Target, a BrnT family toxin from Alphaproteobacteria (possibly one domain of it): MAFGDRIFEDDDHLLIPSIREVDGEERFKVVGIVEEKLFTGVFVWRGDLPRFISVRRSNKGEERTYRTAG

Starting binder, a 126-residue nanobody: QVQLVESGGGLVQPGGSLRLSCAASGSDFSENAMGWYRQAPGKQRELVAHITSGGITNYADSVKGRFTISRDNAKNTVYLQMNSLKPEDTAVYYCNEYRPVPVADSGGQTVTRPSWGQGTQVTVSS

A model of the two together, with the target as the first chain:
Amino acid sequence: MAFGDRIFEDDDHLLIPSIREVDGEERFKVVGIVEEKLFTGVFVWRGDLPRFISVRRSNKGEERTYRTAG
Amino acid sequence: QVQLVESGGGLVQPGGSLRLSCAASGSDFSENAMGWYRQAPGKQRELVAHITSGGITNYADSVKGRFTISRDNAKNTVYLQMNSLKPEDTAVYYCNEYRPVPVADSGGQTVTRPSWGQGTQVTVSS
């Protein structure tokens, strides 16, 4: 299992569509807790489940969004 | 309040078929993406299939060609048709619905969070 897939295991993960991509590839962010730390995965759907472009520790804006999203 | 109720699980022999249903209430179902996840004993929960509000589908490699996710917006229901079942498909299957949630400074981006059902058991055994 790729590490990014583990972000989806957080029952309270965020899914955020990207509005910036137009090159035939819509990007998404998934934000969630893995091993007590908050991670952000950037991925695309390619007819299969997510193909991660990057997985990193969440920045402060993403952390704020995760904690305050209703 | 969003409520999701899964049904259709059961015991089936290898090679058999089952159809899972997940009925949603308290939401704008037609506007929301839906997913099916599963969790086998001693394993972490994994995404199995995803369907957008517009009907675009995505599948895990392990189920592609055997499972089909679909939605019926008139019934507020998402389905998982499972064919050619294998013992490794044994798991509790959960549906979820990605609902928009309020955030203070989204910058105009829609942020969604899942609501989860309680799960339905699928057992594939001789």
């Amino acid at each position: 299992m790729a590490f990014g897939d583990r972000i989806f295991e957080d029952d309270d993960h965020l899914l955020i569509p990207s509005i910036r991509e137009v090159d035939g590839e819509e990007r998404f962010k998934v934000v969630g807790i893995v091993e007590e730390k908050l991670f952000t995965g950037v991925f695309v759907w390619r007819g299969d489940l997510p193909r991660f472009i990057s997985v990193r520790r969440s920045n402060k804006g993403e952390e704020r969004t995760y904690r305050t999203a209703g | 309040q969003v409520q999701l109720v899964e049904s259709g699980g059961g015991l089936v022999q290898p090679g058999g078929s089952l159809r899972l249903s997940c009925a949603a209430s308290g939401s704008d179902f037609s506007e929301n993406a839906m997913g099916w996840y599963r969790q086998a004993p001693g394993k972490q929960r994994e995404l199995v299939a995803h369907i957008t509000s517009g009907g675009i589908t995505n599948y895990a490699d392990s189920v592609k060609g055997r499972f089909t996710i679909s939605r019926d917006n008139a019934k507020n229901t998402v389905y998982l048709q499972m064919n050619s079942l294998k013992p490794e498909d044994t798991a509790v299957y959960y549906c979820n619905e990605y609902r928009p949630v309020p955030v203070a400074d989204s910058g105009g981006q829609t942020v969604t969070r899942p609501s989860w059902g309680q799960g339905t058991q699928v057992t594939v055994s001789s």

The site on the target took in a short helix with F8 and E9, a loop with D11 and D12, and a strand running from H13 through P17. It also included the loop from W45 to P50 and the end of the chain, from helical T65 and Y66 to A69 and G70. In the starting model, the nanobody's CDR3 lay along the strand and reached the chain end, while CDR2 and nearby framework residues met the W45 loop. Numbering is sequential along each chain and follows no antibody scheme.

All structures here were modeled, so every effect on binding is a prediction and not a measurement. Each variant was compared with the reference, meaning the best design up to that point.

Y98->G, in CDR3, was strongly disfavored by the calculation. The tyrosine had hydrogen-bonded to the target's H13 and rested against both H13 and L15. Glycine has no side chain to do either job, and the variant could not be placed on the target with confidence. The starting design remained the reference.

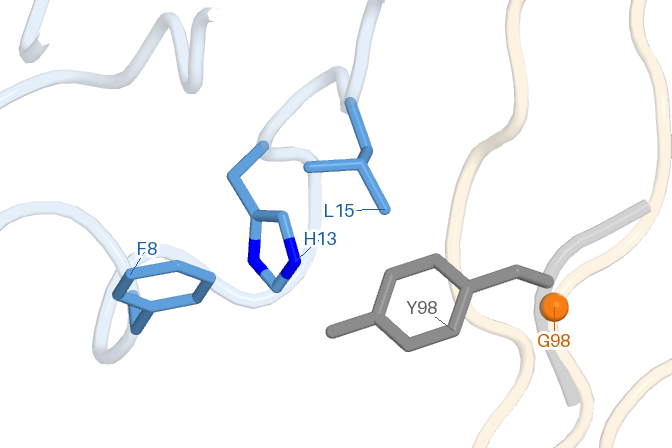
Y98->G near the target's F8, H13 and L15, with the old side chain in gray, the new one in orange and target residues in blue. These views use one predicted model apiece and draw its polar contacts as dashes; only those that persist from model to model count as bonds in the text.

P114->L, late in CDR3, gave a large predicted loss. The proline had sat against the target's H13, and no reliable complex emerged with leucine. Proline restricts the backbone as well as making a compact contact, so the substitution may have disturbed the shape of the loop.

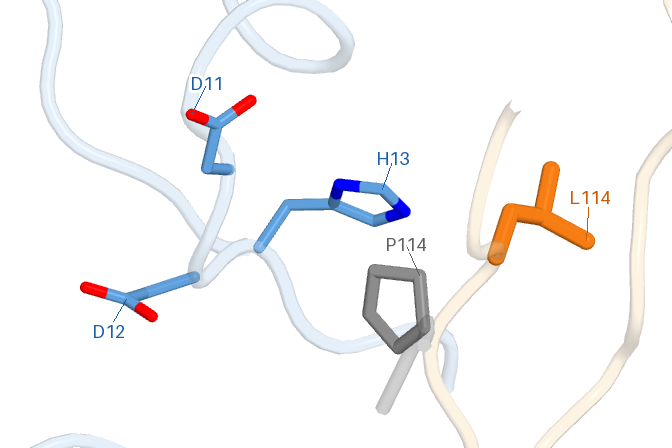
P114->L beside the target's D11, D12 and H13.

With V111->L, also in CDR3, the nanobody was predicted to bind far more weakly. The valine had nestled among the target's L14, I16 and T65, where strand meets helix, whereas the leucine variant had no dependable binding mode. Leucine is hydrophobic too, but it is longer and branches farther from the backbone, which suggests that shape mattered here.

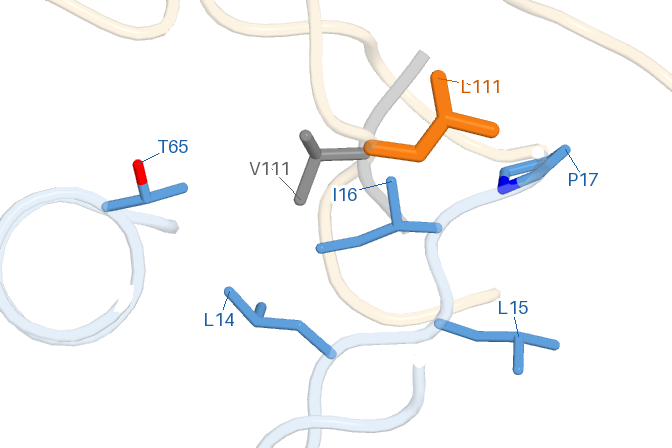
V111->L with the target's L14, L15, I16, P17 and T65.

Y59->R, in CDR2, was favored by the calculation. The tyrosine's backbone had hydrogen-bonded to that of the target's L49, and with arginine the partner became D48. Elsewhere, the binder's Q44 lost its hydrogen bond to the target's E9. A positive charge could suit the neighborhood of acidic D48, but the arginine formed no salt bridge in the model, so that explanation is tentative. This variant became the reference.

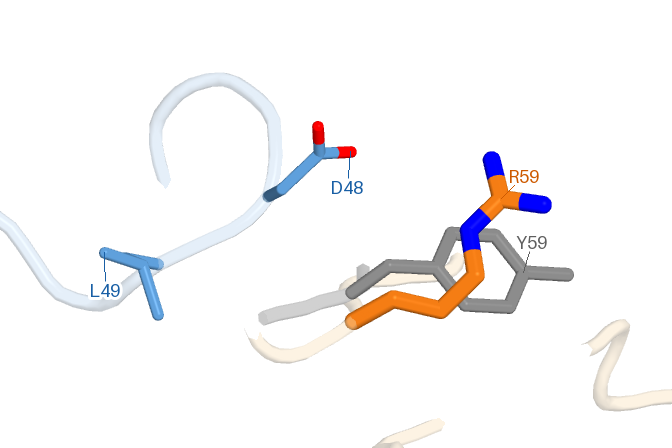
Y59->R next to the target's D48 and L49.

R59->T, made on that new reference, was expected to be a weaker binder. The backbone hydrogen bond to the target's D48 disappeared, and threonine only grazed D48 and L49. The binder's V101 also lost contact with the target's A69. Two contacts appeared, binder L47 against target P50 and a salt bridge from binder D105 to target R64, but they evidently did not compensate. Arginine stayed.

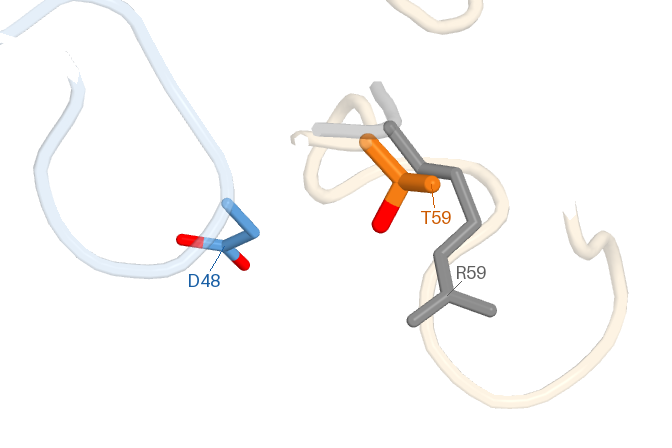
R59->T beside the target's D48.

Y98->S produced a large predicted loss, and the model settled on no trustworthy pose. Serine keeps a hydroxyl but holds it close to the backbone. It probably could neither reach the target's H13 as tyrosine had nor replace the ring's contact with H13 and L15.

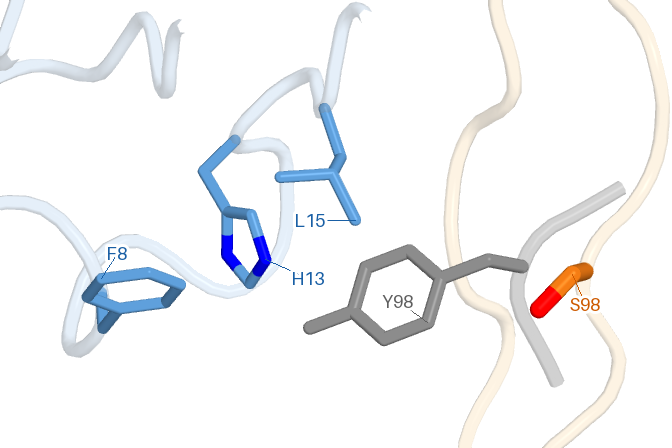
Y98->S near the target's F8, H13 and L15.

R113->G, in CDR3, was predicted to bind much more weakly. The arginine had hydrogen-bonded to the backbone of three target residues, D12, Y66 and A69, while lying against L14. It thus linked the loop before the strand to the end of the target chain. Glycine can supply none of those side-chain interactions, and the variant's placement was uncertain.

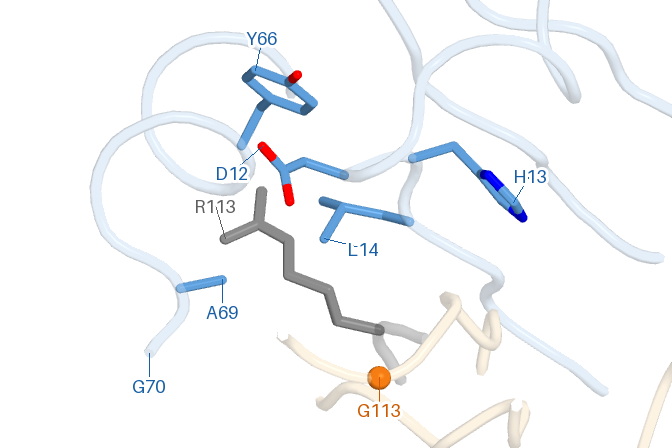
R113->G laid onto the earlier design's pose, with the target's D12, L14, Y66 and A69.

R113->F was heavily disfavored as well, with no convincing complex. Phenylalanine offers bulk and could in principle cover the target's L14, but its ring cannot donate hydrogen bonds to backbone carbonyls. Together with the glycine result, this suggested that the arginine's polar tip was important.

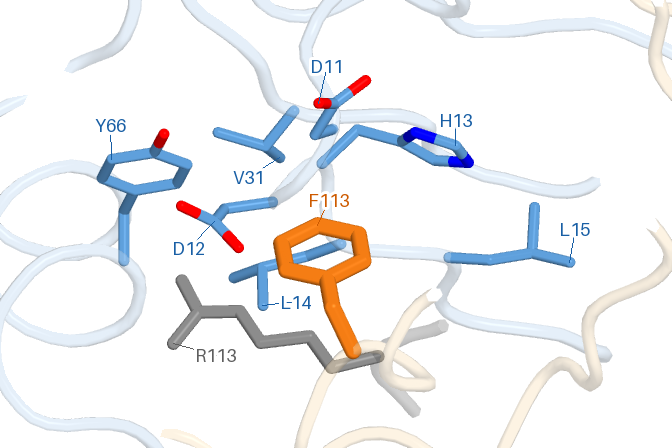
R113->F laid onto the earlier design's pose, with the target's D12, H13, L14 and Y66.

N58->G, in CDR2, brought a predicted gain. The asparagine had leaned on the target's W45, while glycine made only glancing contact with R46 through L49. Meanwhile, the binder's framework residue L47 picked up a contact with the target's F8. Removing the side chain may have let this face of the nanobody settle more comfortably, or glycine's flexibility may have helped. The reference now carried both G58 and R59.

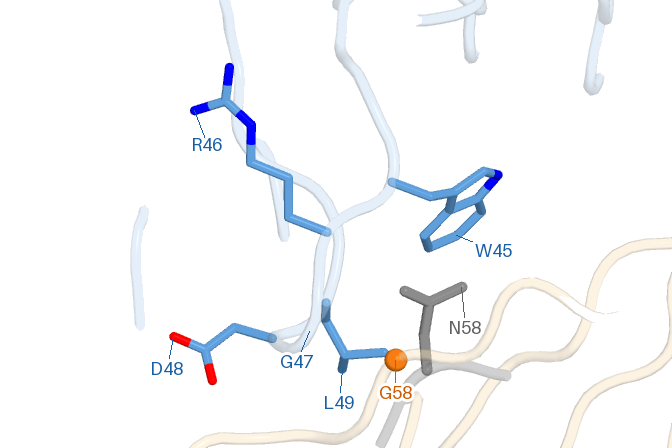
N58->G alongside the target's loop from W45 to L49.

Y98->Q was expected to be a far weaker binder. Glutamine kept a hydrogen bond to the target's H13 and still touched L15, but it no longer lay snugly against H13. Binder L47 also lost target F8. A hydrogen bond alone was apparently not enough, which pointed to a role for the broad, rigid ring.

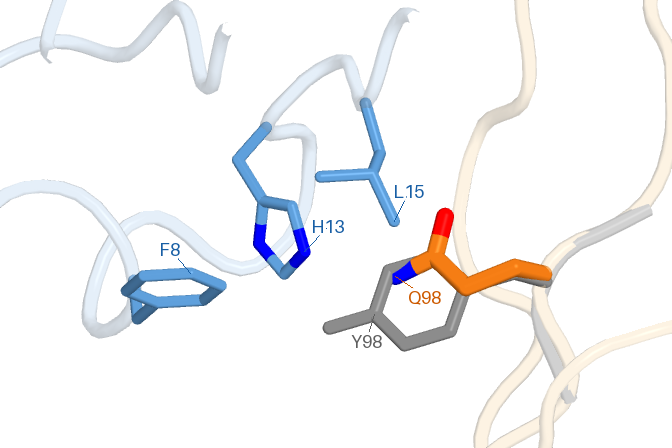
Y98->Q near the target's F8, H13 and L15.

Y98->F also came out as a large predicted loss, and its position on the target could not be assigned reliably. Phenylalanine retains the ring and lacks only the hydroxyl, the group suited to hydrogen bonding with the target's H13. Read with the glycine, serine and glutamine variants, this implied that the position needed both ring and hydroxyl.

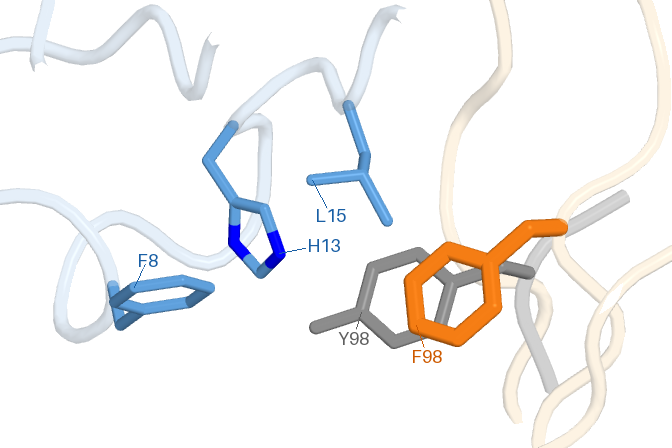
Y98->F near the target's F8, H13 and L15.

T110->V, in CDR3, left predicted binding essentially unchanged. Threonine and valine are similar in shape, and each merely brushed the target's L15, I16 and P17. With so little contact, exchanging a hydroxyl for a methyl probably had little to act on. The reference kept T110.

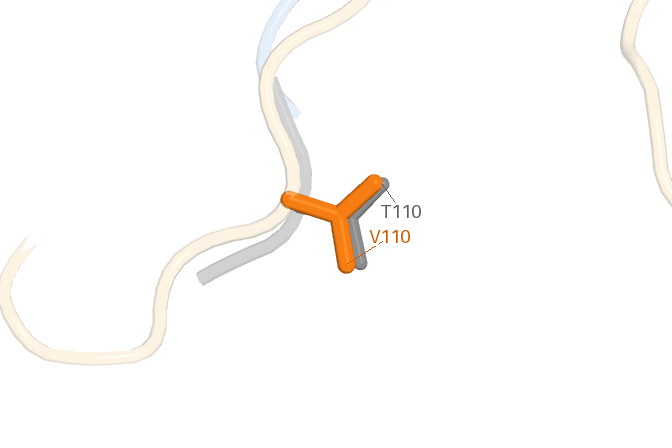
T110->V, with no target residue close enough to be drawn.

G58->Y was disfavored by the calculation. Where glycine had hardly met the target's loop, tyrosine made a direct contact with W45. However, binder L47 lost target F8, and binder P102 no longer rested on target G70. The added bulk may have shifted the nanobody enough to loosen contacts elsewhere.

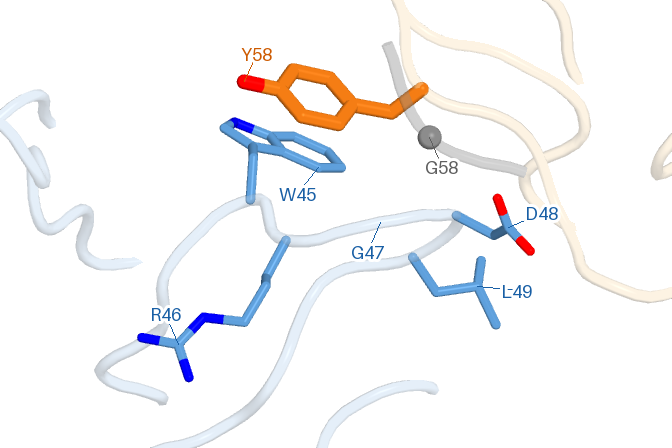
G58->Y alongside the target's loop from W45 to L49.

G58->F was likewise predicted to bind more weakly. The ring touched the target's W45 and D48, and the contact between binder L47 and target F8 was again lost. Asparagine, tyrosine and phenylalanine had all reached W45 without that F8 contact, and all fared worse than glycine. Leaving room at position 58 seemed more useful than filling it.

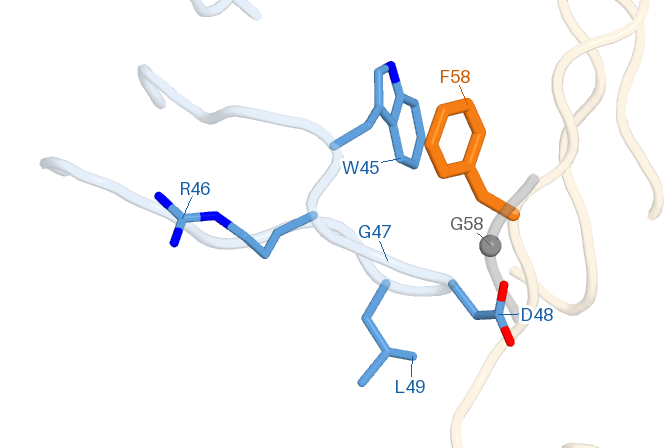
G58->F alongside the target's loop from W45 to L49.

V111->N led to a large predicted loss. Asparagine still touched the target's L14 and I16 but no longer reached T65, and binder P102 lost both its backbone hydrogen bond and its close contact with target G70. A polar amide is likely a poor match for those hydrophobic neighbors. With the leucine result, this suggested a site that was selective for both size and nonpolar character.

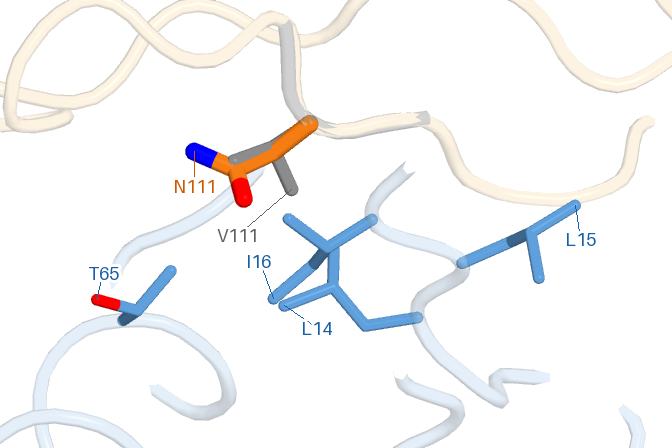
V111->N with the target's L14, L15, I16 and T65.

Q109->N, in CDR3, was about neutral in the calculation. Glutamine had touched the target's I16 and I19, and the shorter asparagine kept only I16. The I19 contact therefore appeared to contribute little. Q109 stayed in the reference.

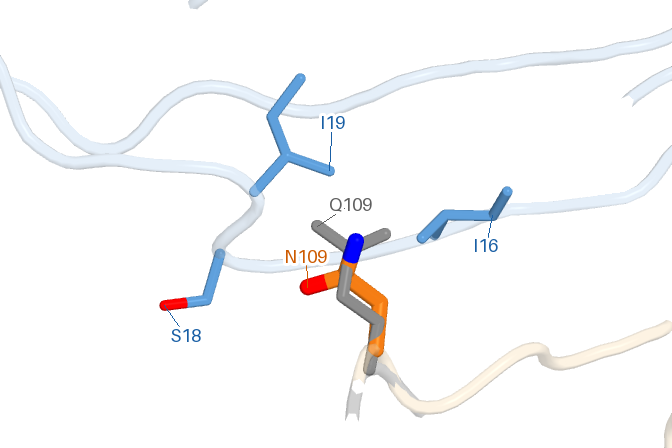
Q109->N near the target's I16, S18 and I19.

V101->N, in CDR3, was expected to be a much weaker binder. Valine had covered the target's A69 and G70, while asparagine met only A69. The neighboring P102 of the binder also lost its backbone hydrogen bond and its packing with G70. A small nonpolar side chain here probably helped hold the end of the target chain against CDR3.

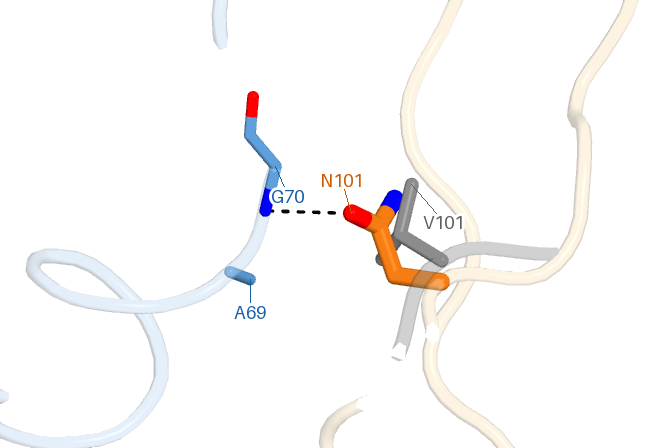
V101->N beside the target's A69 and G70.

T52->I, in CDR2, was strongly disfavored. Threonine had touched the target's W45, and isoleucine kept that contact while adding one with F28. Binder L47, however, lost target F8. Extra bulk or the missing hydroxyl may have altered how CDR2 sat, but the contacts do not fully explain so large an effect.

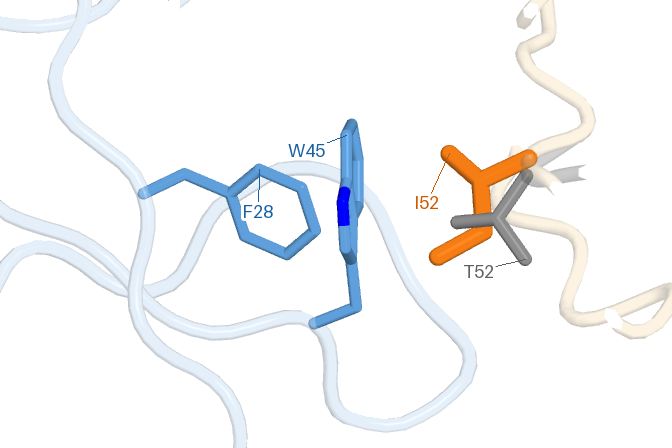
T52->I with the target's F28 and W45.

R59->T, this time with G58 in place, gave a predicted loss. In this reference, the backbone of R59 hydrogen-bonded to the backbone of the target's G47 and L49. Threonine lost both bonds and only skimmed G47, D48 and L49. Since these were main-chain bonds, the side chain presumably acted indirectly, by influencing how the two loops lined up.

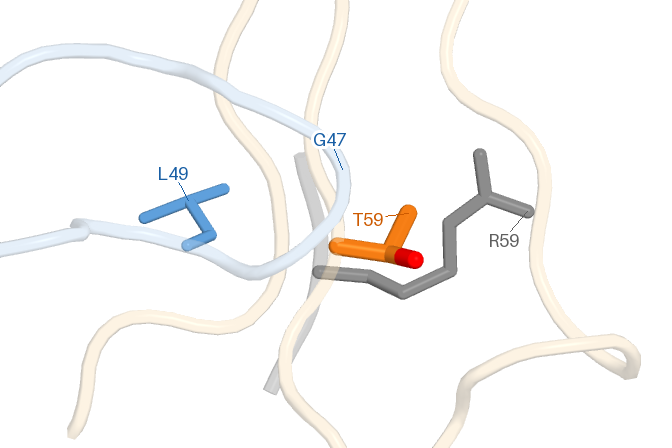
R59->T next to the target's G47 and L49.

The best design overall carried two CDR2 substitutions, Y59->R and N58->G. It had a confidently modeled interface and was predicted to bind far more tightly than the starting nanobody.

Final sequence: QVQLVESGGGLVQPGGSLRLSCAASGSDFSENAMGWYRQAPGKQRELVAHITSGGITGRADSVKGRFTISRDNAKNTVYLQMNSLKPEDTAVYYCNEYRPVPVADSGGQTVTRPSWGQGTQVTVSS

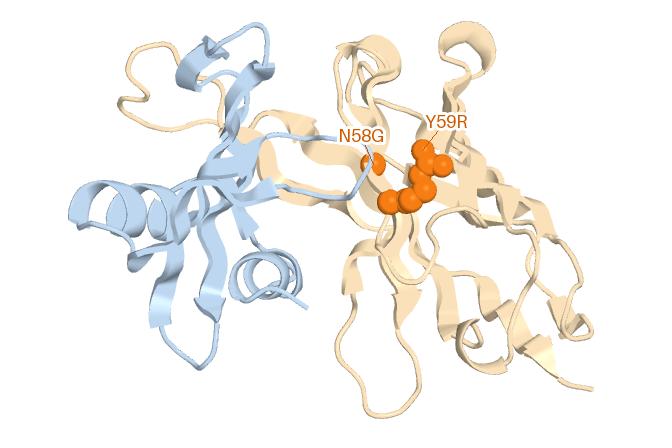
The whole final complex, with the target in pale blue, the binder in pale orange and the side chains that differ from the start as orange spheres.

For this target, the predictions favored keeping the CDR3 core intact. That meant a tyrosine at 98, with ring and hydroxyl for the target's H13 and L15, and an arginine at 113 to reach the backbone of D12, Y66 and A69. It also meant compact nonpolar residues: V111 among the target's L14, I16 and T65, V101 over A69 and G70, and P114 against H13. Binder positions 109 and 110 tolerated the conservative substitutions tried.

Along the target's W45 loop, the calculations favored glycine at binder position 58, arginine at 59 with its backbone paired to the loop, and threonine over isoleucine at 52. They argued against aromatic bulk at 58, asparagine at 101 or 111, and even the modest enlargement to leucine at 111. New contacts near W45 did not pay off when they came with the loss of the contact between binder L47 and target F8, so a substitution here is best judged across the whole interface.